# Side-chain changes in a minibinder against a Pseudomonas aeruginosa DotU protein

The target is a DotU family type IV/VI secretion system protein from Pseudomonas aeruginosa.

Target sequence: MPEGSAGPFSQAYQEQPLSTAFRQAWQEWLEAWGALDRDAQDVPRMVERALELSTRITRRLWRSAFASVGDAAGVQVKAMVYAFVALVDETLVFSAWPGQGAWQEKPLESHLYGSRQAGEYLPLAIKRLLDERAPASRDLANVYLQCLILGFRGRLRGPRGEALHEKWRQALFALPAAVRRSAASTRRSGRWSASRAGRAATKRRGC

Starting binder sequence: MTEEEVKEVKEEAERLRGMVFNNQEDLGPDNEAFDAFDDAFDAFQRTGSEEDLEKLKEKMEDLKEVIREKGYDPDDVFN

Backbone model:
Amino acid sequence: MPEGSAGPFSQAYQEQPLSTAFRQAWQEWLEAWGALDRDAQDVPRMVERALELSTRITRRLWRSAFASVGDAAGVQVKAMVYAFVALVDETLVFSAWPGQGAWQEKPLESHLYGSRQAGEYLPLAIKRLLDERAPASRDLANVYLQCLILGFRGRLRGPRGEALHEKWRQALFALPAAVRRSAASTRRSGRWSASRAGRAATKRRGC
Amino acid sequence: MTEEEVKEVKEEAERLRGMVFNNQEDLGPDNEAFDAFDDAFDAFQRTGSEEDLEKLKEKMEDLKEVIREKGYDPDDVFN
């Protein structure tokens, strides 16, 4: 029996849960996109169907990723889901199909996040990961590597960008496994009975 | 229900979804109200029925309450 997909308990999922989830969601998206009736006479309906399938798969991706890695990796899950959305938008903005113009006007990112910054932000996020001296998440680096391999360009689109795109793919591939953070989990555990117990914290930005 | 009401509810629903997506690390985990909202939004977009619109509006209010409990202002129009 072929092992057709990695479940939450497969070895790949256990070792690289974010990149495994990303790759599975991309395969699911390609299958749904390929099955979409693109000969429809009603372009707005075709765009709506593309949005519905893309949104549904994105929601499933983030739910499965949180189930796999838990709340402690929420920042990494967020980064992975954003990369997925960025790749869908790159694919649909630069593929020839009747809804291309409408998608360019309001991409999936705009529907889900309210923004249109992935063409600049995702390359910046990749650059930041590559510039860090401390080990970055190998799993997230694999997500970004897959994203570039599968065709994401953003601001790297164009002749000068291709050389940088290749350099980044090589650099992401060469990153070592994340080292264990021997001191990162150390906190001041003896401060439970602080002299100022009961001081209320105010969340100024969100409050 | 009017076309203007539907437009306003859809825009507000999209805004709330964006708040959760942009703050996934805080608002995403263990958020049954978001899951219920998301299902109701999807159902209304499929059916367009008045019943599903009212259900969506109910789940939007439930979601706003959870957003407040988690320390965010669900009515913040400045993102």

All structures and outcomes here are computed, and none is measured.

## Step 1: F21A and D35K

The starting design is the first reference, the design each variant must beat. Its F21, in helix 1, rests against target L112 and Y113, while D35, in helix 2, forms a salt bridge with target R63.

The variant underperforms badly in silico and cannot be placed reliably on the target. Alanine removes a hydrophobic ring and lysine brings positive charge toward an arginine, so either could be responsible.

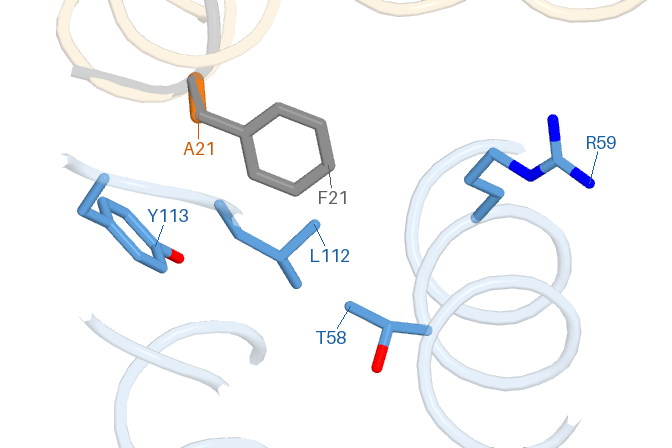
F21A overlaid on the reference pose, with the old side chain gray, the new one orange, and target T58, R59, L112 and Y113 blue. Only one of the repeated predictions is pictured each time, with dashes for its possible hydrogen bonds; the text goes by what most predictions agree on, which may be fewer bonds.

## Step 2: E14K and G71Y

Binder E14 pairs with target K106, whereas binder G71 lies in a loop with no lasting target contact.

These changes are predicted to weaken binding greatly, and the binder's position becomes uncertain. Charge repulsion is a plausible cause, but the loop may also need glycine's flexibility.

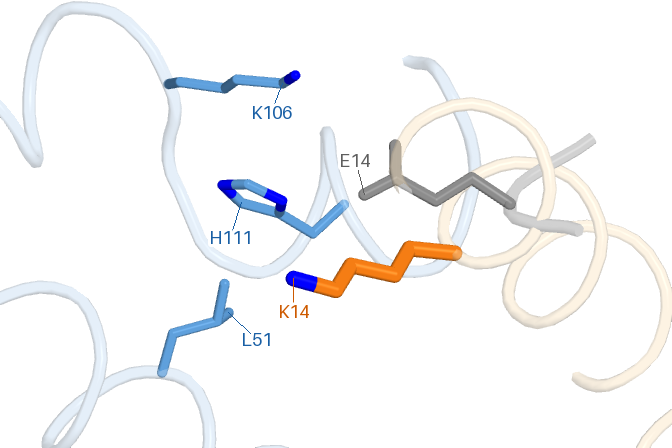
E14K with target L51, K106 and H111.

## Step 3: Q24M and D42K

In helix 1, Q24 lies against target W62 and K78 and hydrogen-bonds to target Y113. In helix 2, D42 forms a salt bridge with target R59.

Predicted binding diminishes sharply, with no dependable complex. The lost amide could matter, as could placing lysine near R59.

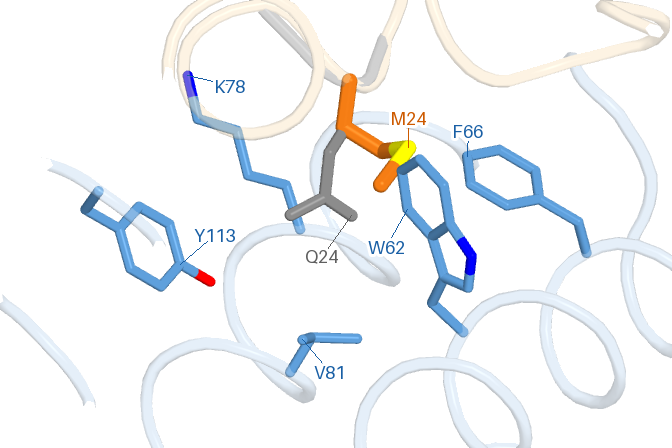
Q24M overlaid on the reference pose, with target W62, K78 and Y113.

## Step 4: F34V

Binder F34, in helix 2, presses against target W62.

With valine, the design underperforms heavily in silico. No convincing arrangement emerges. The short side chain probably cannot reach the tryptophan, and its beta branching suits helices poorly.

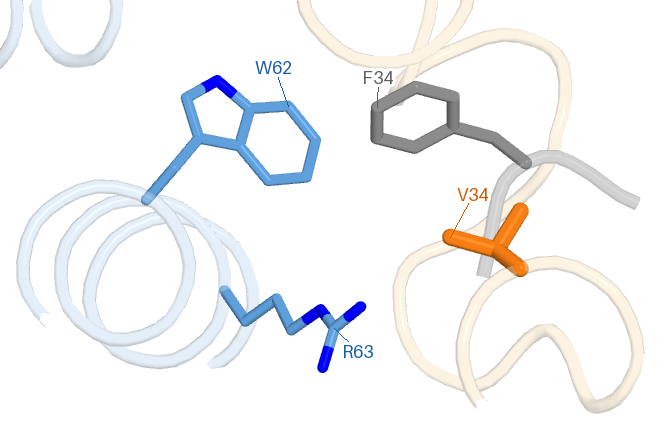
F34V with target W62 and R63.

## Step 5: E25R and D38G

Binder E25 touches target G74 and V75 and pairs with K78. Binder D38 forms salt bridges with target R59 and R63, and also meets R59 through packing and a backbone hydrogen bond.

Together the changes are predicted to weaken binding severely, leaving the new contacts unresolved. Arginine may repel K78, while glycine gives up packing and may loosen helix 2.

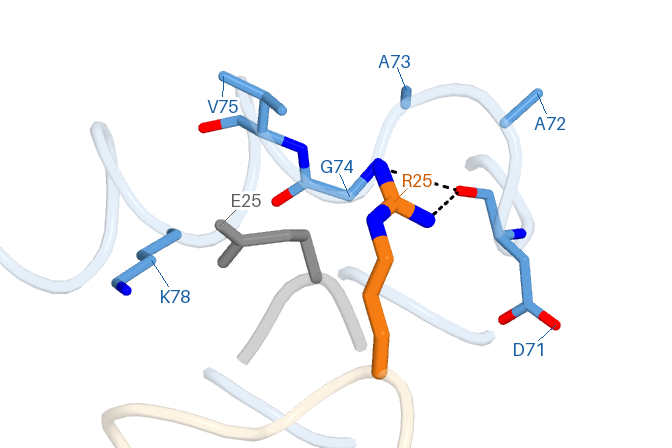
E25R with target G74, V75 and K78.

## Step 6: G28I

G28, in the loop between the binder's first two helices, only grazes target W62.

Isoleucine is predicted to diminish binding drastically. The binder finds no clear position, perhaps because this turn lacks room for bulk or needs backbone angles that favor glycine.

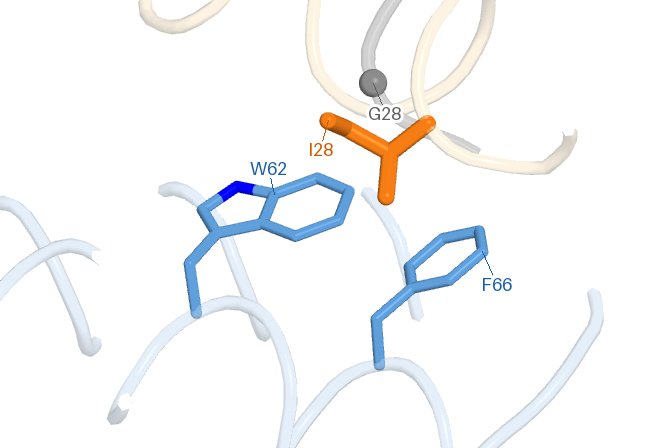
G28I with target W62 and F66.

## Step 7: F34L

Leucine now replaces the binder ring that meets target W62.

The variant underperforms by a wide margin in silico, without a trustworthy placement. Leucine is hydrophobic and comfortable in helices, so this result and F34V together suggest a need for phenylalanine's size or flat aromatic face.

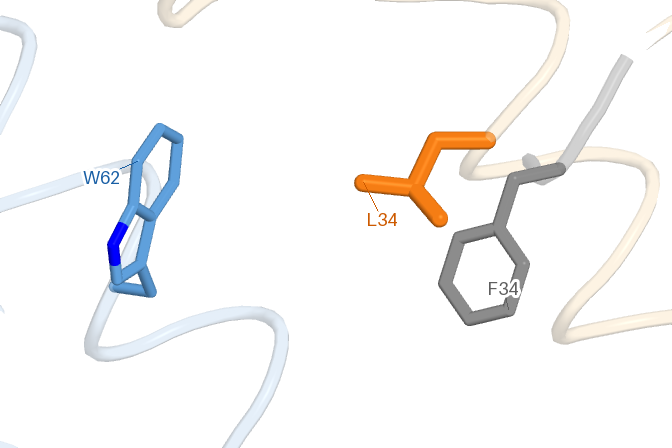
F34L with target W62.

## Step 8: N31P

Binder N31, at the start of helix 2, has no consistent target contact.

Proline is predicted to strengthen binding, and this variant becomes the reference. P31 settles against target R63. Binder F21, E25 and P29 gain packing with target T58, K78 and W62, respectively, while some contacts lapse, including the salt bridge from binder D42 to target R59. Proline often suits a helix's first turn, so it may steady the backbone as well as add contact.

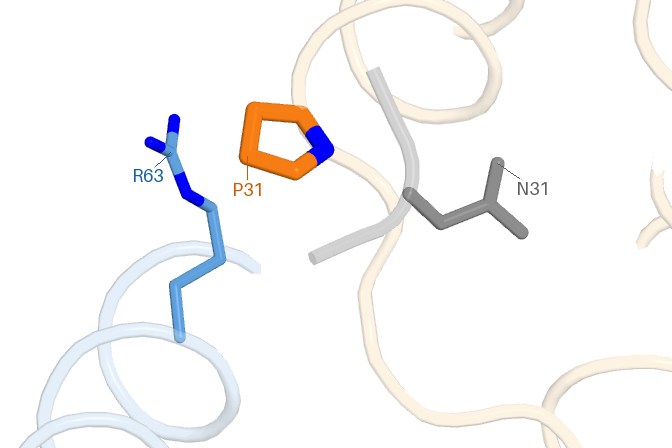
N31P with target R63, the earlier binder overlaid on the new pose.

## Step 9: N22D

Binder N22, in helix 1, leans on target Y113, hydrogen-bonds to its backbone, and makes a backbone hydrogen bond with target K78.

Modelled binding weakens dramatically, and no reliable complex remains. Aspartate has nearly the same shape, but its charged side chain cannot donate a hydrogen bond, which likely breaks the link to Y113.

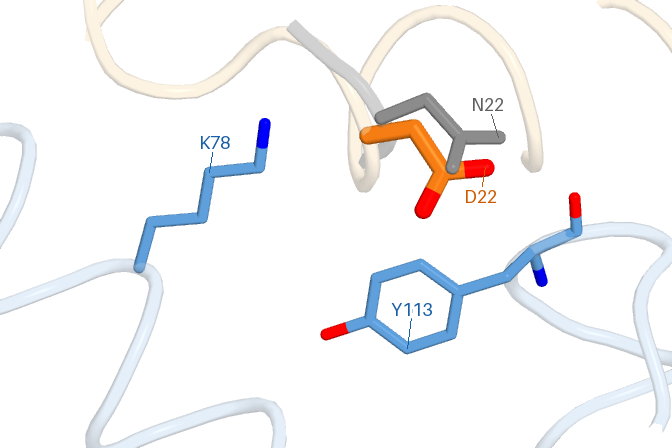
N22D overlaid on the reference pose, with target K78 and Y113.

## Step 10: D38M

In the reference, binder D38 lies along target R59 and forms a salt bridge with it.

The methionine variant outperforms in silico and is carried forward. M38 keeps the packing without the charge, probably because its flexible, nonpolar chain suits arginine's hydrocarbon stem. Elsewhere, binder G28 gains a backbone hydrogen bond to target W62, while binder E14 loses its pairing with target K106.

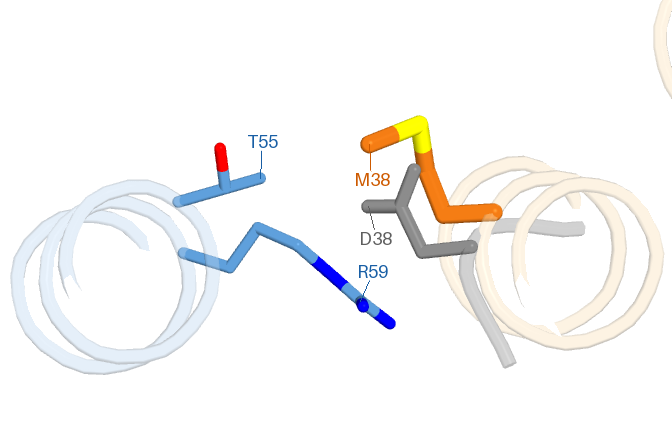
D38M with target T55 and R59.

## Step 11: D39T

The neighboring binder residue, D39, forms a salt bridge with target R59.

Threonine is predicted to diminish binding, so D39 stays. T39 scarcely reaches the arginine, and binder F21 and Q24 lose some packing. Negative charge appears more useful at position 39 than at 38.

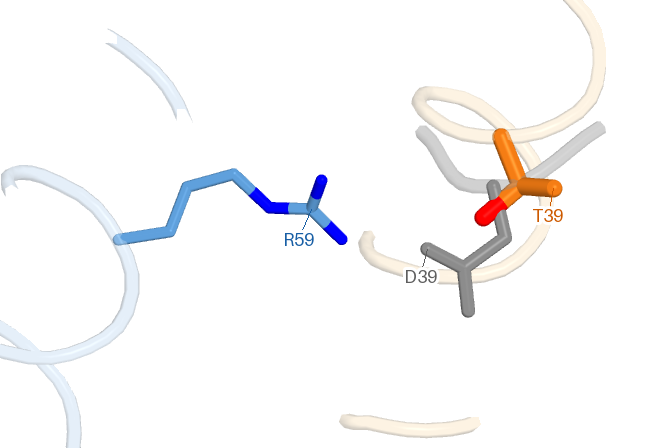
D39T with target R59.

## Step 12: E25D and D42L

Binder E25 contacts target G74 and V75 and pairs with K78. In the current reference, binder D42 again pairs with target R59.

This combination underperforms in silico and is dropped. D25 keeps the same partners, while L42 trades the salt bridge for packing against target E52, which also pairs with binder R46. The lost charge may be the cost, though the shorter acid at 25 could contribute.

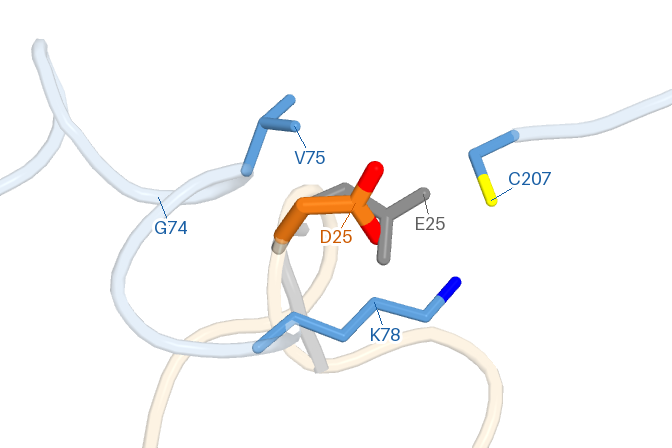
E25D with target G74, V75 and K78.

## Step 13: Q24V

Binder Q24 now sits among target W62, K78 and V81.

Predicted binding is essentially unchanged, and the reference keeps glutamine. Valine still touches W62 and K78, though not V81, suggesting that packing matters more here than the amide.

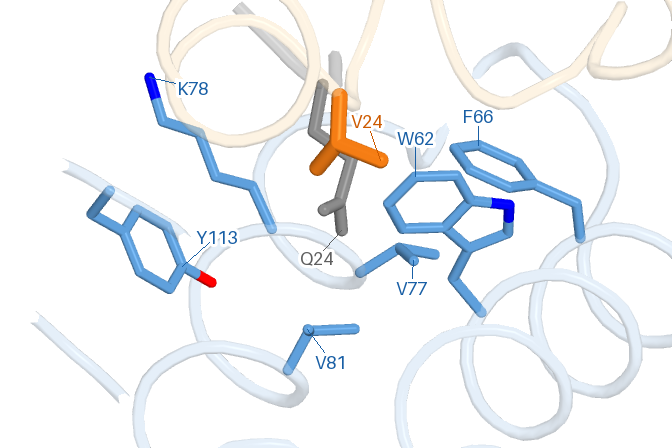
Q24V with target W62, K78 and V81.

## Step 14: L27F and D42E

Binder L27, at the end of helix 1, only brushes target W62, and binder D42 pairs with target R59.

The two changes are predicted to boost binding, and both enter the reference. F27 packs against W62 and E42 preserves the salt bridge, although binder F21 and G28 lose contacts with W62. The larger ring may cover the tryptophan better and the longer acid may reach R59 more easily, but their contributions cannot be separated.

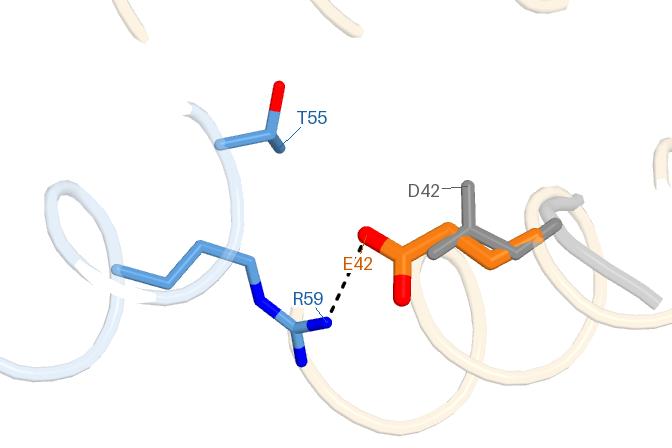
D42E with target T55 and R59.

## Step 15: P31E

Binder P31 rests against target R63.

Glutamate here is predicted to weaken binding, so proline remains. Despite its opposite charge, E31 makes no stable contact with R63. The binder shifts, and its E42 leaves target R59 for target R56, close to the like-charged target E52. Proline's shape and rigidity seem to help hold the binder in place.

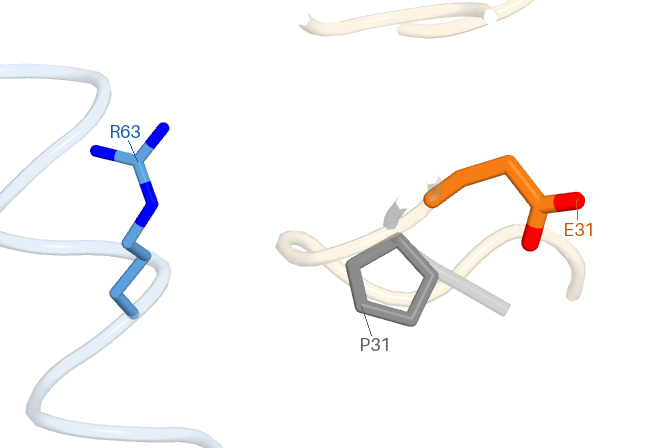
P31E with target R63.

## Step 16: D26N

Binder D26, late in helix 1, makes no persistent contact with the target.

The variant underperforms in silico and is set aside. N26 makes no such contact either, so the contacts do not explain this result.

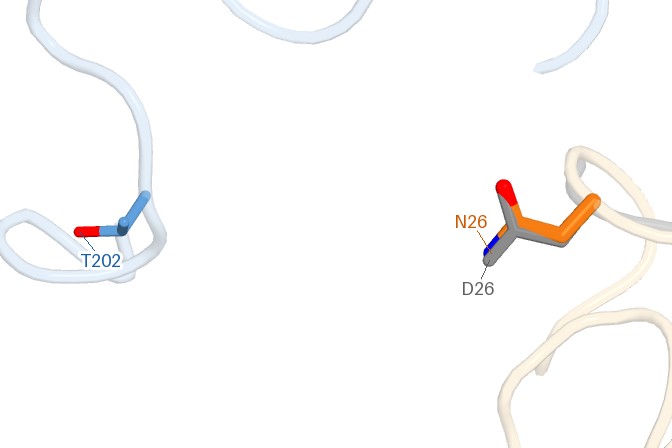
D26N with target T202.

## Step 17: E42N

Binder E42 forms a salt bridge with target R59.

With asparagine, computed binding diminishes, and E42 is retained. The shorter, neutral N42 has no steady partner, which supports a role for negative charge here.

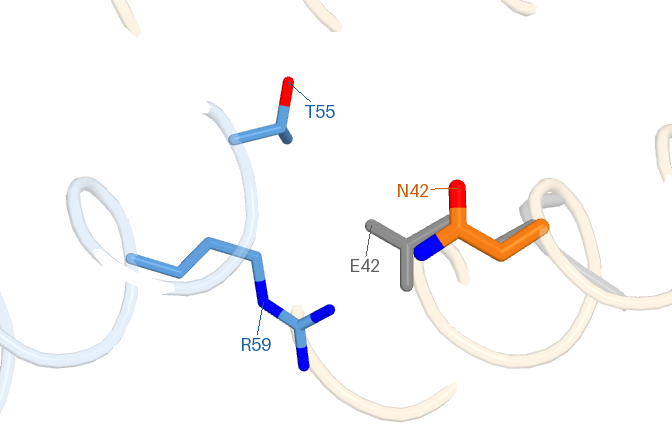
E42N with target T55 and R59.

## The final design

The best design comes from step 14 and carries L27F, N31P, D38M and D42E. It far outperforms the starting design in silico, and its interface is predicted with confidence.

Final binder sequence: MTEEEVKEVKEEAERLRGMVFNNQEDFGPDPEAFDAFMDAFEAFQRTGSEEDLEKLKEKMEDLKEVIREKGYDPDDVFN

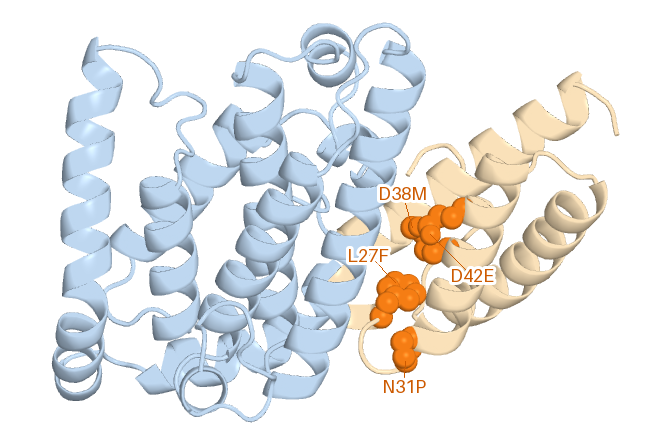
The final complex, with the target pale blue, the binder pale orange, and side chains that differ from the start as orange spheres.

## What this target wants from a binder

The predictions favor nonpolar packing around target W62, supplied by binder V20, F27 and F34. Position 34 prefers phenylalanine to valine or leucine, while nearby position 24 accepts glutamine or valine. Along helix 1, they favor a ring at 21 against target L112 and Y113, asparagine at 22 for the Y113 backbone, and an acid at 25 for target K78, although 21 and 25 are changed only alongside other positions.

Around target R59 and R63, the favored binder mixes charge with packing: acids at 35, 39 and 42, methionine at 38 and proline at 31. An acid is not always the best neighbor for an arginine, as positions 31 and 38 show.

The predictions argue against positive charges facing the target's lysines and arginines, bulk in place of binder G28, and neutral replacements for the binder's acids at 26, 39 and 42.